Designing a minibinder against a shikimate kinase

The surface this binder covers, on a shikimate kinase from Bacteroidota, is a pair of helical stretches and the short loop between them, where exposed hydrophobic side chains lie among acidic ones. All structures here are models, and every verdict on binding is a prediction drawn from them, not a measurement.

Target sequence: MAATQRIYITGFMGAGKSTVAPRVAKKLQYDCVDLDEQITTKLGMSVPAIFDVLGEPVFREEEKACLLESSRTTNIVISLGGGTLTQEDNLSRCLASGFLIYLKASAAFLAHRLSQSRQTRPLLFGPQGNMLEGAELEARIQHLLTQRKSVYERAHKTIEIDGVEATQVVKLVLDAVRHR

Starting binder, 73 residues: MRRRSRRELYRELKRRARRLVRRLFRRAAARARAGRSPYAAPPGPYSPEEVRRRARRMAGYMMDYRFRRRAAQ

In silico complex, binder last:
Amino acid sequence: MAATQRIYITGFMGAGKSTVAPRVAKKLQYDCVDLDEQITTKLGMSVPAIFDVLGEPVFREEEKACLLESSRTTNIVISLGGGTLTQEDNLSRCLASGFLIYLKASAAFLAHRLSQSRQTRPLLFGPQGNMLEGAELEARIQHLLTQRKSVYERAHKTIEIDGVEATQVVKLVLDAVRHR
Amino acid sequence: MRRRSRRELYRELKRRARRLVRRLFRRAAARARAGRSPYAAPPGPYSPEEVRRRARRMAGYMMDYRFRRRAAQ
Repeated sequence: MAATQRIYITGFMGAGKSTVAPRVAKKLQYDCVDLDEQITTKLGMSVPAIFDVLGEPVFREEEKACLLESSRTTNIVISLGGGTLTQEDNLSRCLASGFLIYLKASAAFLAHRLSQSRQTRPLLFGPQGNMLEGAELEARIQHLLTQRKSVYERAHKTIEIDGVEATQVVKLVLDAVRHR
Repeated sequence: MRRRSRRELYRELKRRARRLVRRLFRRAAARARAGRSPYAAPPGPYSPEEVRRRARRMAGYMMDYRFRRRAAQ
């Protein structure tokens, strides 16, 4: 199949990492880990709750610890949180220890997908603490994507996913792994 | 063998949360002090009152998380 022992999948919230990563892992007969899920299981509460009680610095330290642990495992697909790579240590670790794939989507595509989802993230809240909608949601997503562009685009491979079905995204990821 | 009452579970989660608040904040502060974090050091060590307050909020979230998962099963 592939010589690559660790595959990291990154992308903004709504890019489909939670669907794509497990399917890629299944095809490779690899383990699959969702980094945010590891953290929430470890602490026994949701990401927004962790931010509320413990704050972002504590969340980021747990994130780094969980990533370090997973990065020692072979034959694994690791789905990263949307902000995981904004810490340089995490980005460097992923680049040095495996194959980092960025699932790239436009702000419009992400806004549409997130508006149909019950998933929330504090970074997408308006002043009243409610989820942004419509043009405001899209603009906020575009702003965050612009801020993260230099980090995400350091991935070994970028896959454009706008309008691409999940099954085809999985195929594109597998092709990228095989041709590394 | 018997499932713990909701009240007993909450007390247990509060004790665990108190330990976690202290440990996690101490670790984050130490890393910030050593220059190993881009984030400002969180406040700490908290007074015993502040630790208990955060531990109560944390235990509440832990209860919600646990029962939400049970309801989904």

The binder's first helix sets L24 and F25 against the target's V58, while R27 and R31 form salt bridges to the target's E62 and E61, respectively. From the binder's second helix, M58, Y61 and Y65 gather around the target's M45. The connecting loop also contributes, through the binder's R36 and Y39. All mutations are in the binder, and the starting design is the first running best.

1. When V to I at position 21, R to H at 36, Y to E at 39 and Y to F at 61 are introduced, predicted binding is weakened. The binder's loop gives up its hydrogen bond to the backbone of the target's K64 and its packing around the target's P57. The binder's F61 keeps the tyrosine's neighbors but has no hydroxyl for the target's D52. Any of these losses could contribute.

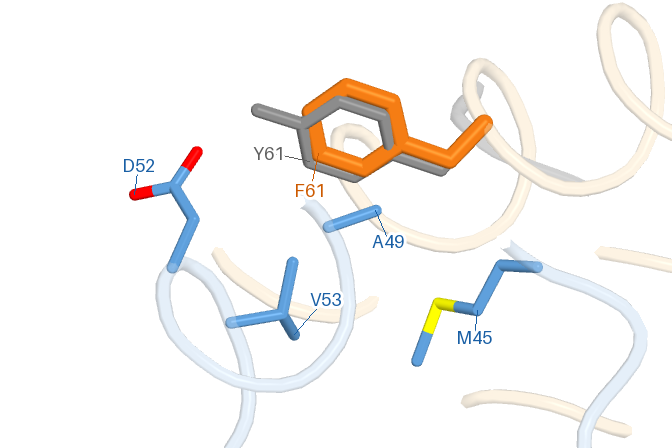
Y to F at binder position 61 beside the target's M45, A49, D52 and V53, with the old side chain gray, the new one orange and target residues blue. Throughout, dashed lines are the polar contacts of just the one model drawn; the description keeps to bonds found in a majority of the models.

2. With F to Y at position 25, R to A at 27, R to E at 31 and M to E at 58, binding is expected to decrease sharply. The variant cannot be placed reliably on the target, so I can only reason from the old contacts. Both arginines paired with target glutamates, and the new acids would face the target's E61 and hydrophobic M45, probably poor company for them.

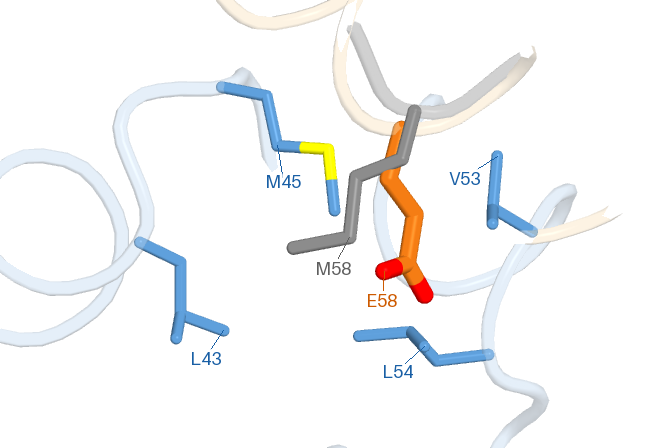
M to E at binder position 58, overlaid on the earlier pose, with the target's L43, M45, V53 and L54.

3. Setting R to H at position 16, R to Y at 54 and Y to Q at 65 against the running best, the prediction strongly favors the running best. No dependable binding geometry emerges. The arginines had hydrogen-bonded to the target backbone at K42 and V53, which their replacements may not reach, and glutamine lacks the ring that covered the target's G44.

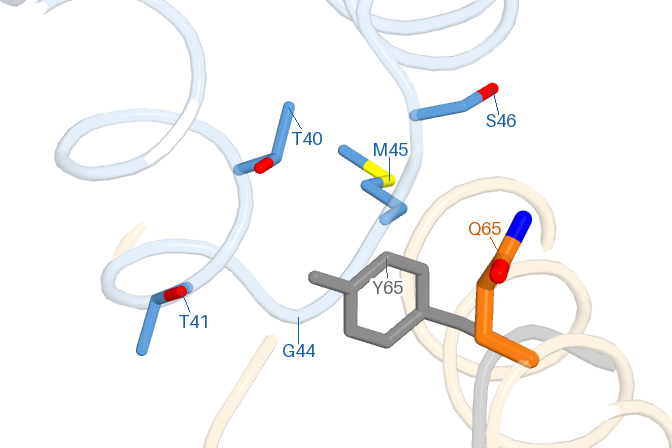
Y to Q at binder position 65, overlaid on the earlier pose, with the target's T40, G44 and M45.

4. The variant with L to K at position 24, R to N at 27 and M to Y at 58 is predicted to be a much weaker binder. Its placement is uncertain. Lysine would bring a charge to where leucine met the target's V58, and asparagine cannot form a salt bridge with the target's E62.

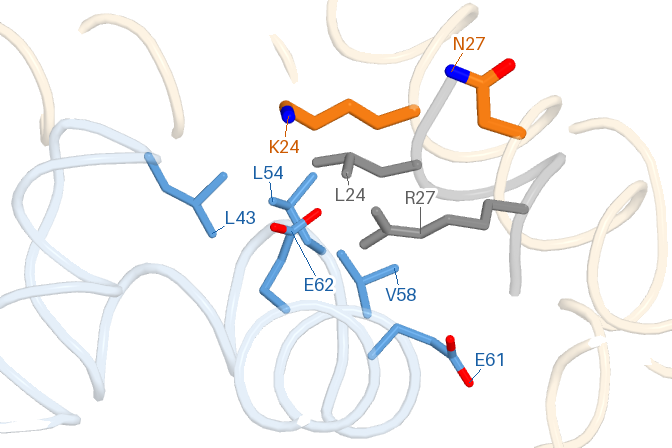
L to K at binder position 24 and R to N at 27, near the target's V58, E61 and E62.

5. With R to Y at position 16, L to K at 24 and Y to N at 61 introduced, predicted affinity falls steeply. The model settles on no trustworthy arrangement. The binder's Y61 had spread across the target's M45, A49, D52 and V53, and a small polar asparagine would probably leave much of that surface bare.

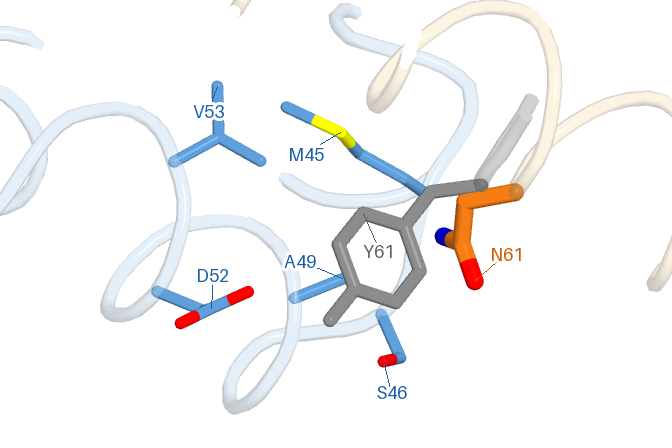
Y to N at binder position 61, overlaid on the earlier pose, with the target's M45, A49, D52 and V53.

6. When L to G at position 24, R to E at 27 and R to K at 36 enter the running best, predicted binding is greatly weakened. There is no reliable complex to inspect. Glycine removes the side chain that met the target's V58 and may loosen the binder's helix, while the new glutamate would likely repel the target's E62.

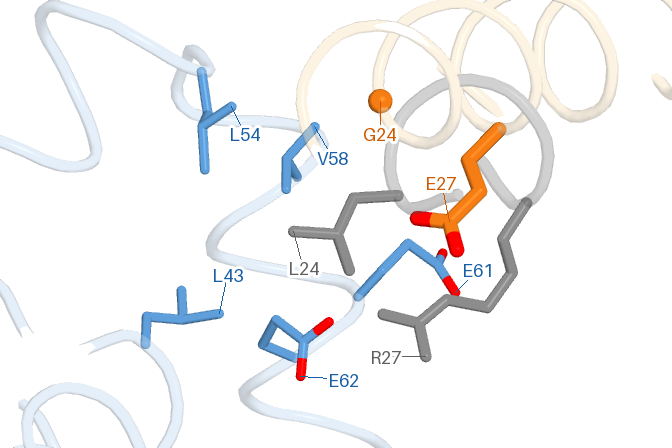
L to G at binder position 24 and R to E at 27, near the target's V58, E61 and E62.

7. With A to F at position 28, R to N at 36 and F to L at 67, binding is expected to increase, and this becomes the running best. Alanine only grazed the target, whereas the phenyl ring lies against the target's P57, V58 and E61. The binder's N36 keeps the backbone hydrogen bond to the target's K64, and position 67 still has no lasting contact. Elsewhere, the binder's M58 gains the target's V53, while its Y39 loses the target's E56 and Q87. Filling the space at 28 is the likeliest explanation, though it is not tested alone.

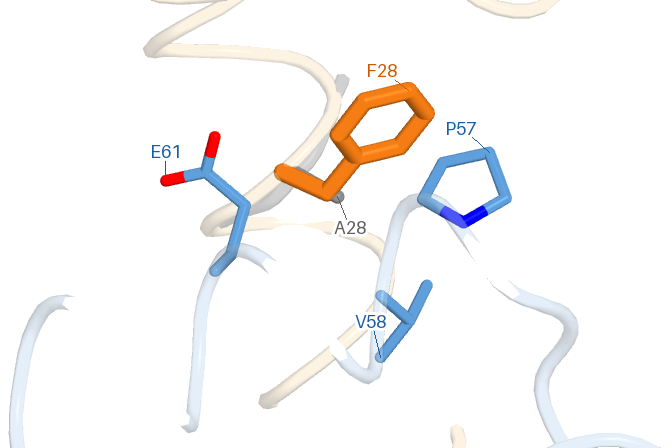
A to F at binder position 28, with the target's P57, V58 and E61.

8. Comparing L to V at position 20, R to N at 31, S to F at 37 and Y to L at 65 with the new running best, the predicted advantage lies heavily with the running best. The salt bridge from binder position 31 to the target's E61 becomes a neutral hydrogen bond, and position 37 trades its hydrogen bond to that glutamate for packing. The binder's L65 merely brushes the target's G44, releasing its T40 and M45. The new packing apparently cannot compensate.

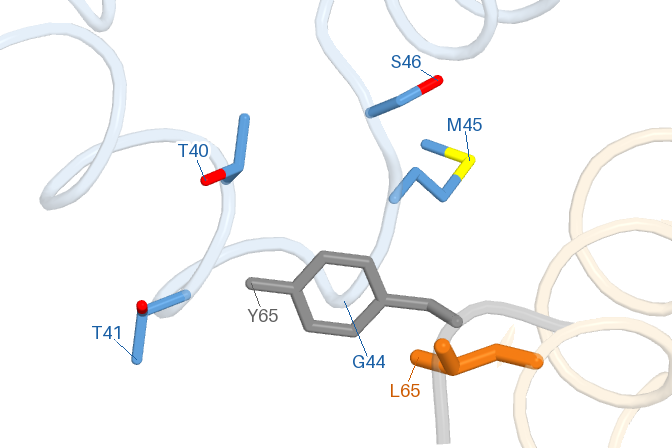
Y to L at binder position 65, with the target's T40, G44 and M45.

9. As a variant of the running best, F to Q at position 28, R to E at 54, M to A at 62 and R to Y at 69 is predicted to bind far more weakly. Its docking is unresolved. Glutamine gives up the ring on the target's P57 and V58, and glutamate cannot donate the hydrogen bond that arginine made to the backbone of the target's V53.

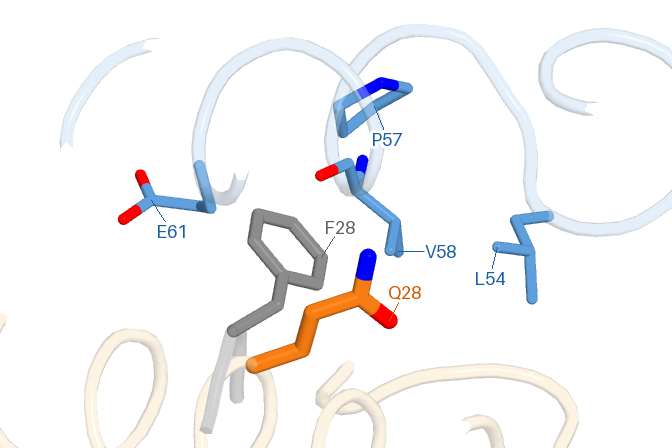
F to Q at binder position 28, overlaid on the earlier pose, with the target's P57, V58 and E61.

10. With Y to F at position 39, Y to V at 46 and Y to R at 65 introduced, predicted affinity holds about steady, and the running best stays. The binder's F39 retains the target's P57 and R60 and adds its E56, while position 46 remains off the interface. The binder's R65 exchanges the tyrosine's packing for a hydrogen bond to the backbone of the target's T40. These changes may each be neutral, or they may cancel.

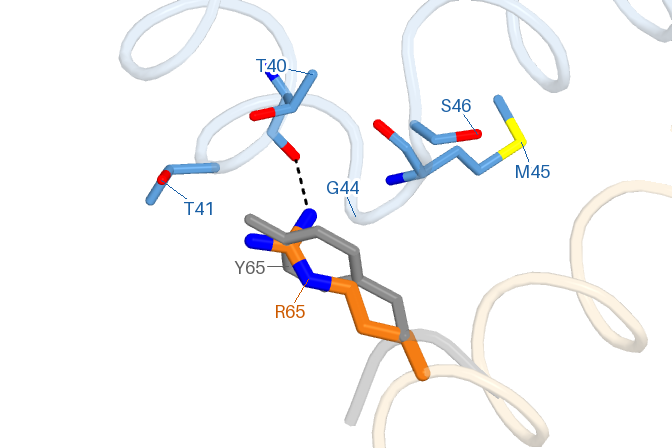
Y to R at binder position 65, with the target's T40, G44 and M45.

11. When L to I at position 20, L to M at 24 and Y to H at 65 are introduced, modeled binding is weakened. Methionine reaches beyond the target's V58 to its L43 and E62, but the smaller histidine ring loses the target's T40, and the binder's M58 slips off the target's L54. With gains and losses mixed, the contacts do not settle the cause.

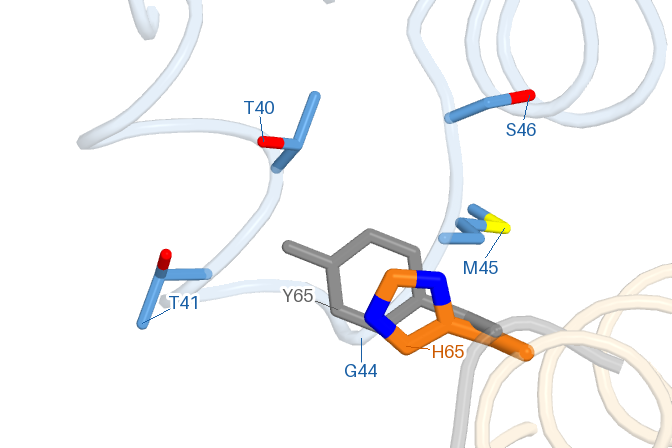
Y to H at binder position 65, with the target's T40, G44 and M45.

12. With L to I at position 20, F to M at 28, M to F at 58 and Y to K at 65, binding is expected to drop far below the running best. The model cannot seat this variant with confidence. The binder's flexible M58 had fitted among the target's M45, V53 and L54, where a rigid ring may not, and the rings at 28 and 65 disappear too.

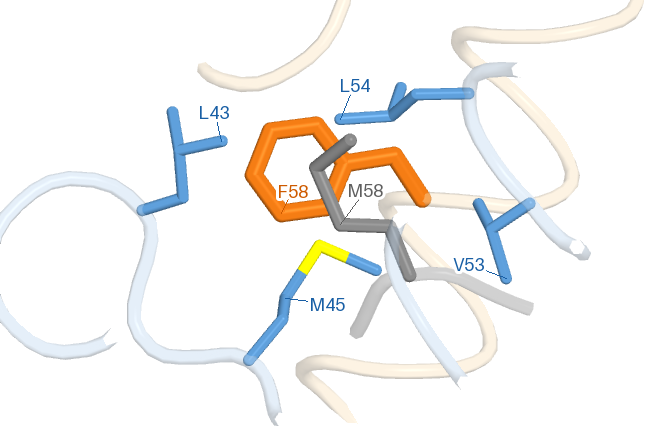
M to F at binder position 58, with the target's L43, M45, V53 and L54.

13. Weighing F to W at position 25, F to W at 28, R to Q at 31 and Y to I at 61 against the running best, the prediction favors the running best by a wide margin. Larger rings cover less here: the binder's W25 has no lasting contact, and its W28 keeps only the target's P57. Glutamine loses the salt bridge to the target's E61, and isoleucine lets go of the target's D52 and V53. Contact thins along both binder helices, which probably explains the drop.

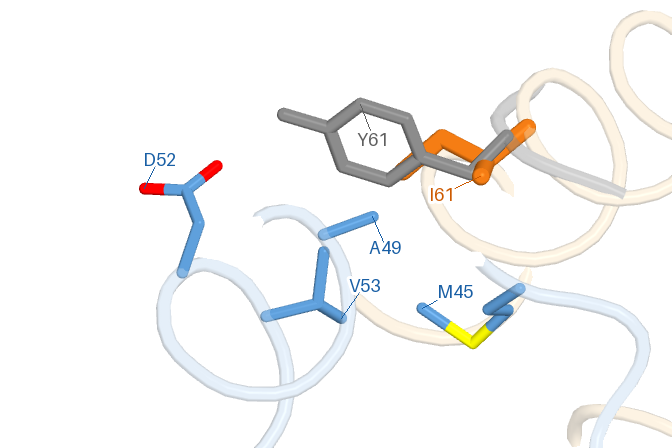
Y to I at binder position 61, with the target's M45, A49, D52 and V53.

14. The variant carrying F to Y at position 25, R to Y at 27, F to V at 28 and Y to W at 61 is predicted to be a far weaker binder. No convincing complex results. The salt bridge to the target's E62 is no longer possible, valine offers its P57 and V58 less surface, and tryptophan may not reproduce the tyrosine's hydrogen bond to the target's D52.

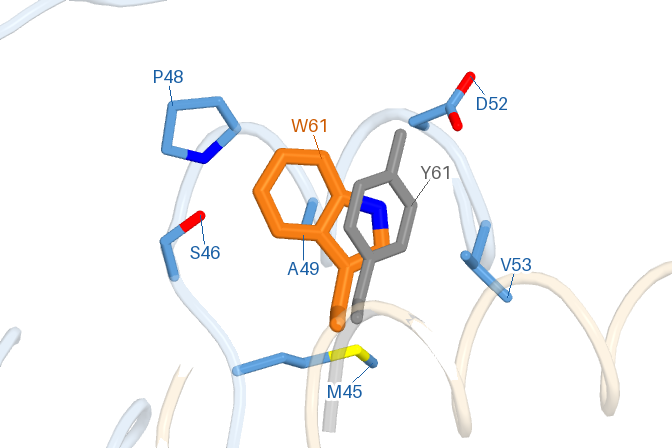
Y to W at binder position 61, overlaid on the earlier pose, with the target's M45, A49, D52 and V53.

15. With L to F at position 20, R to K at 57 and M to Y at 58 introduced, computed affinity falls sharply. The binding mode is uncertain. Lysine keeps the charge but may miss the arginine's hydrogen bond to the backbone of the target's D52, and an aromatic at 58 again risks crowding the target's M45, V53 and L54.

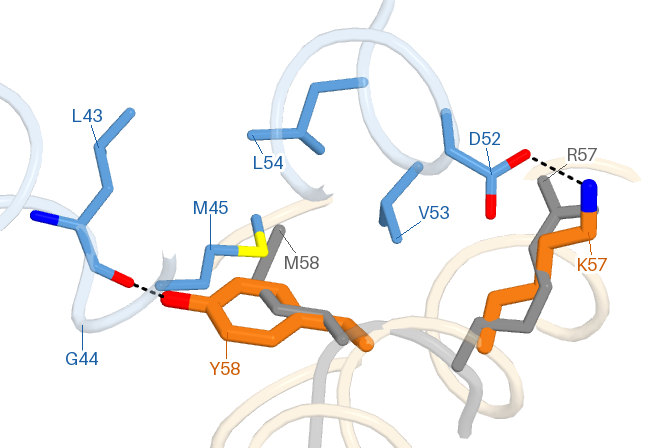
M to Y at binder position 58 and R to K at 57, near the target's M45, D52, V53 and L54.

16. When V to M at position 21, F to L at 25 and Y to G at 39 are introduced, predicted binding is weakened. Methionine makes fuller contact with the target's L54, but the leucine loses steady contact with its L54 and V58. Glycine leaves the target's P57 and R60 without the loop's ring, which I suspect is the larger cost.

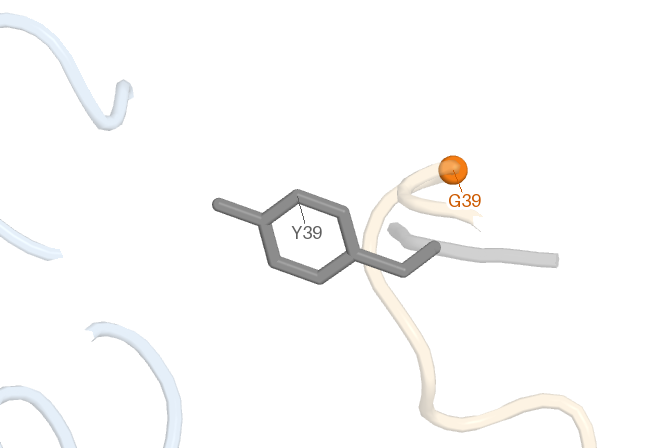
Y to G at binder position 39, with the old binder overlaid on the new pose and no target residue near enough to draw.

17. With F to L at position 28, S to L at 37, M to Y at 58 and Y to D at 65, binding is expected to decrease greatly. The model finds no reliable placement. Leucine at 37 cannot hydrogen-bond to the target's E61, aspartate offers little to cover the target's G44 and M45, and tyrosine at 58 may again be too bulky.

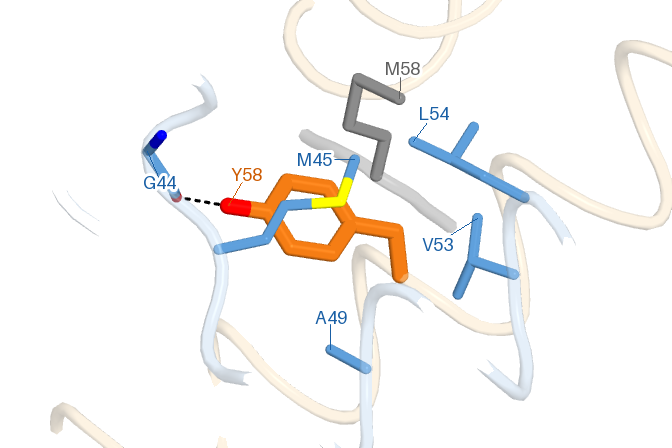
M to Y at binder position 58, with the target's M45, A49, V53 and L54.

18. Setting F to L at position 25, N to L at 36, Y to F at 39 and R to K at 54 against the running best, the predicted advantage goes to the variant, which takes its place. The binder's K54 keeps the hydrogen bond to the backbone of the target's V53 and now also rests against that residue. The binder's F39 adds the target's E56, as in step 10. The leucines make only glancing contacts, and the hydrogen bond to the target's K64 is gone. The added packing plausibly outweighs this, but no single mutation can be credited.

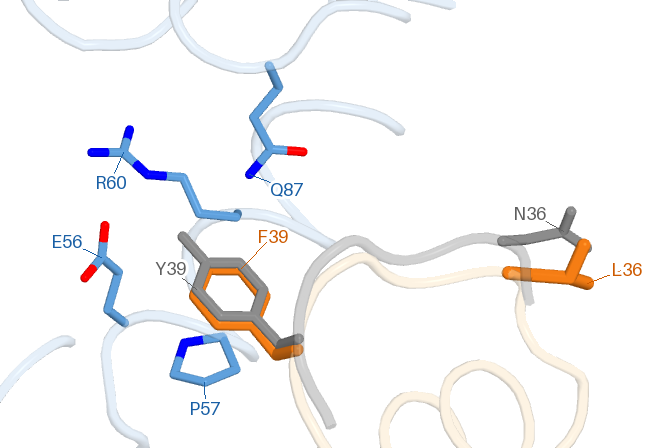
Y to F at binder position 39 and N to L at 36, with the target's E56, P57, R60 and Q87.

The best design overall is that of step 18, which builds on step 7. It has a confidently modeled interface and is predicted to bind far better than the start, from which it differs at L25, F28, L36, F39, K54 and L67.

Final binder: MRRRSRRELYRELKRRARRLVRRLLRRFAARARAGLSPFAAPPGPYSPEEVRRKARRMAGYMMDYRLRRRAAQ

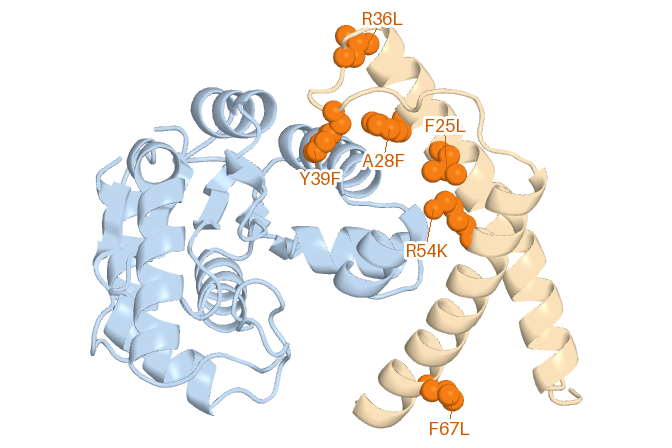
The whole final complex, with the target pale blue, the binder pale orange and side chains that differ from the start as orange spheres.

The predictions favor close-fitting cover for the target's exposed hydrophobic residues. Around the target's P57 and V58, that means phenylalanine at binder position 28 and an aromatic ring at 39, with the binder's V21 and L24 meeting the target's L54 and L43. Around the target's M45 and V53, it means methionine at 58 and tyrosines at 61 and 65, although arginine at 65 is tolerated in one combination.

They also favor polar partners alongside this packing: binder arginines at 31 and 57 for the target's E61 and D52, the hydroxyl at 61 for that same aspartate, and lysine at 54 for the backbone of the target's V53. Binder positions 25 and 36 appear more forgiving.

Since mutations always come in groups, the cautions are inferences. The predictions argue against acidic side chains facing this already acidic surface, aromatics at binder position 58, lysine or glycine at 24, loss of the ring at 39, and replacing the binder's F28 or Y61, even with a larger ring.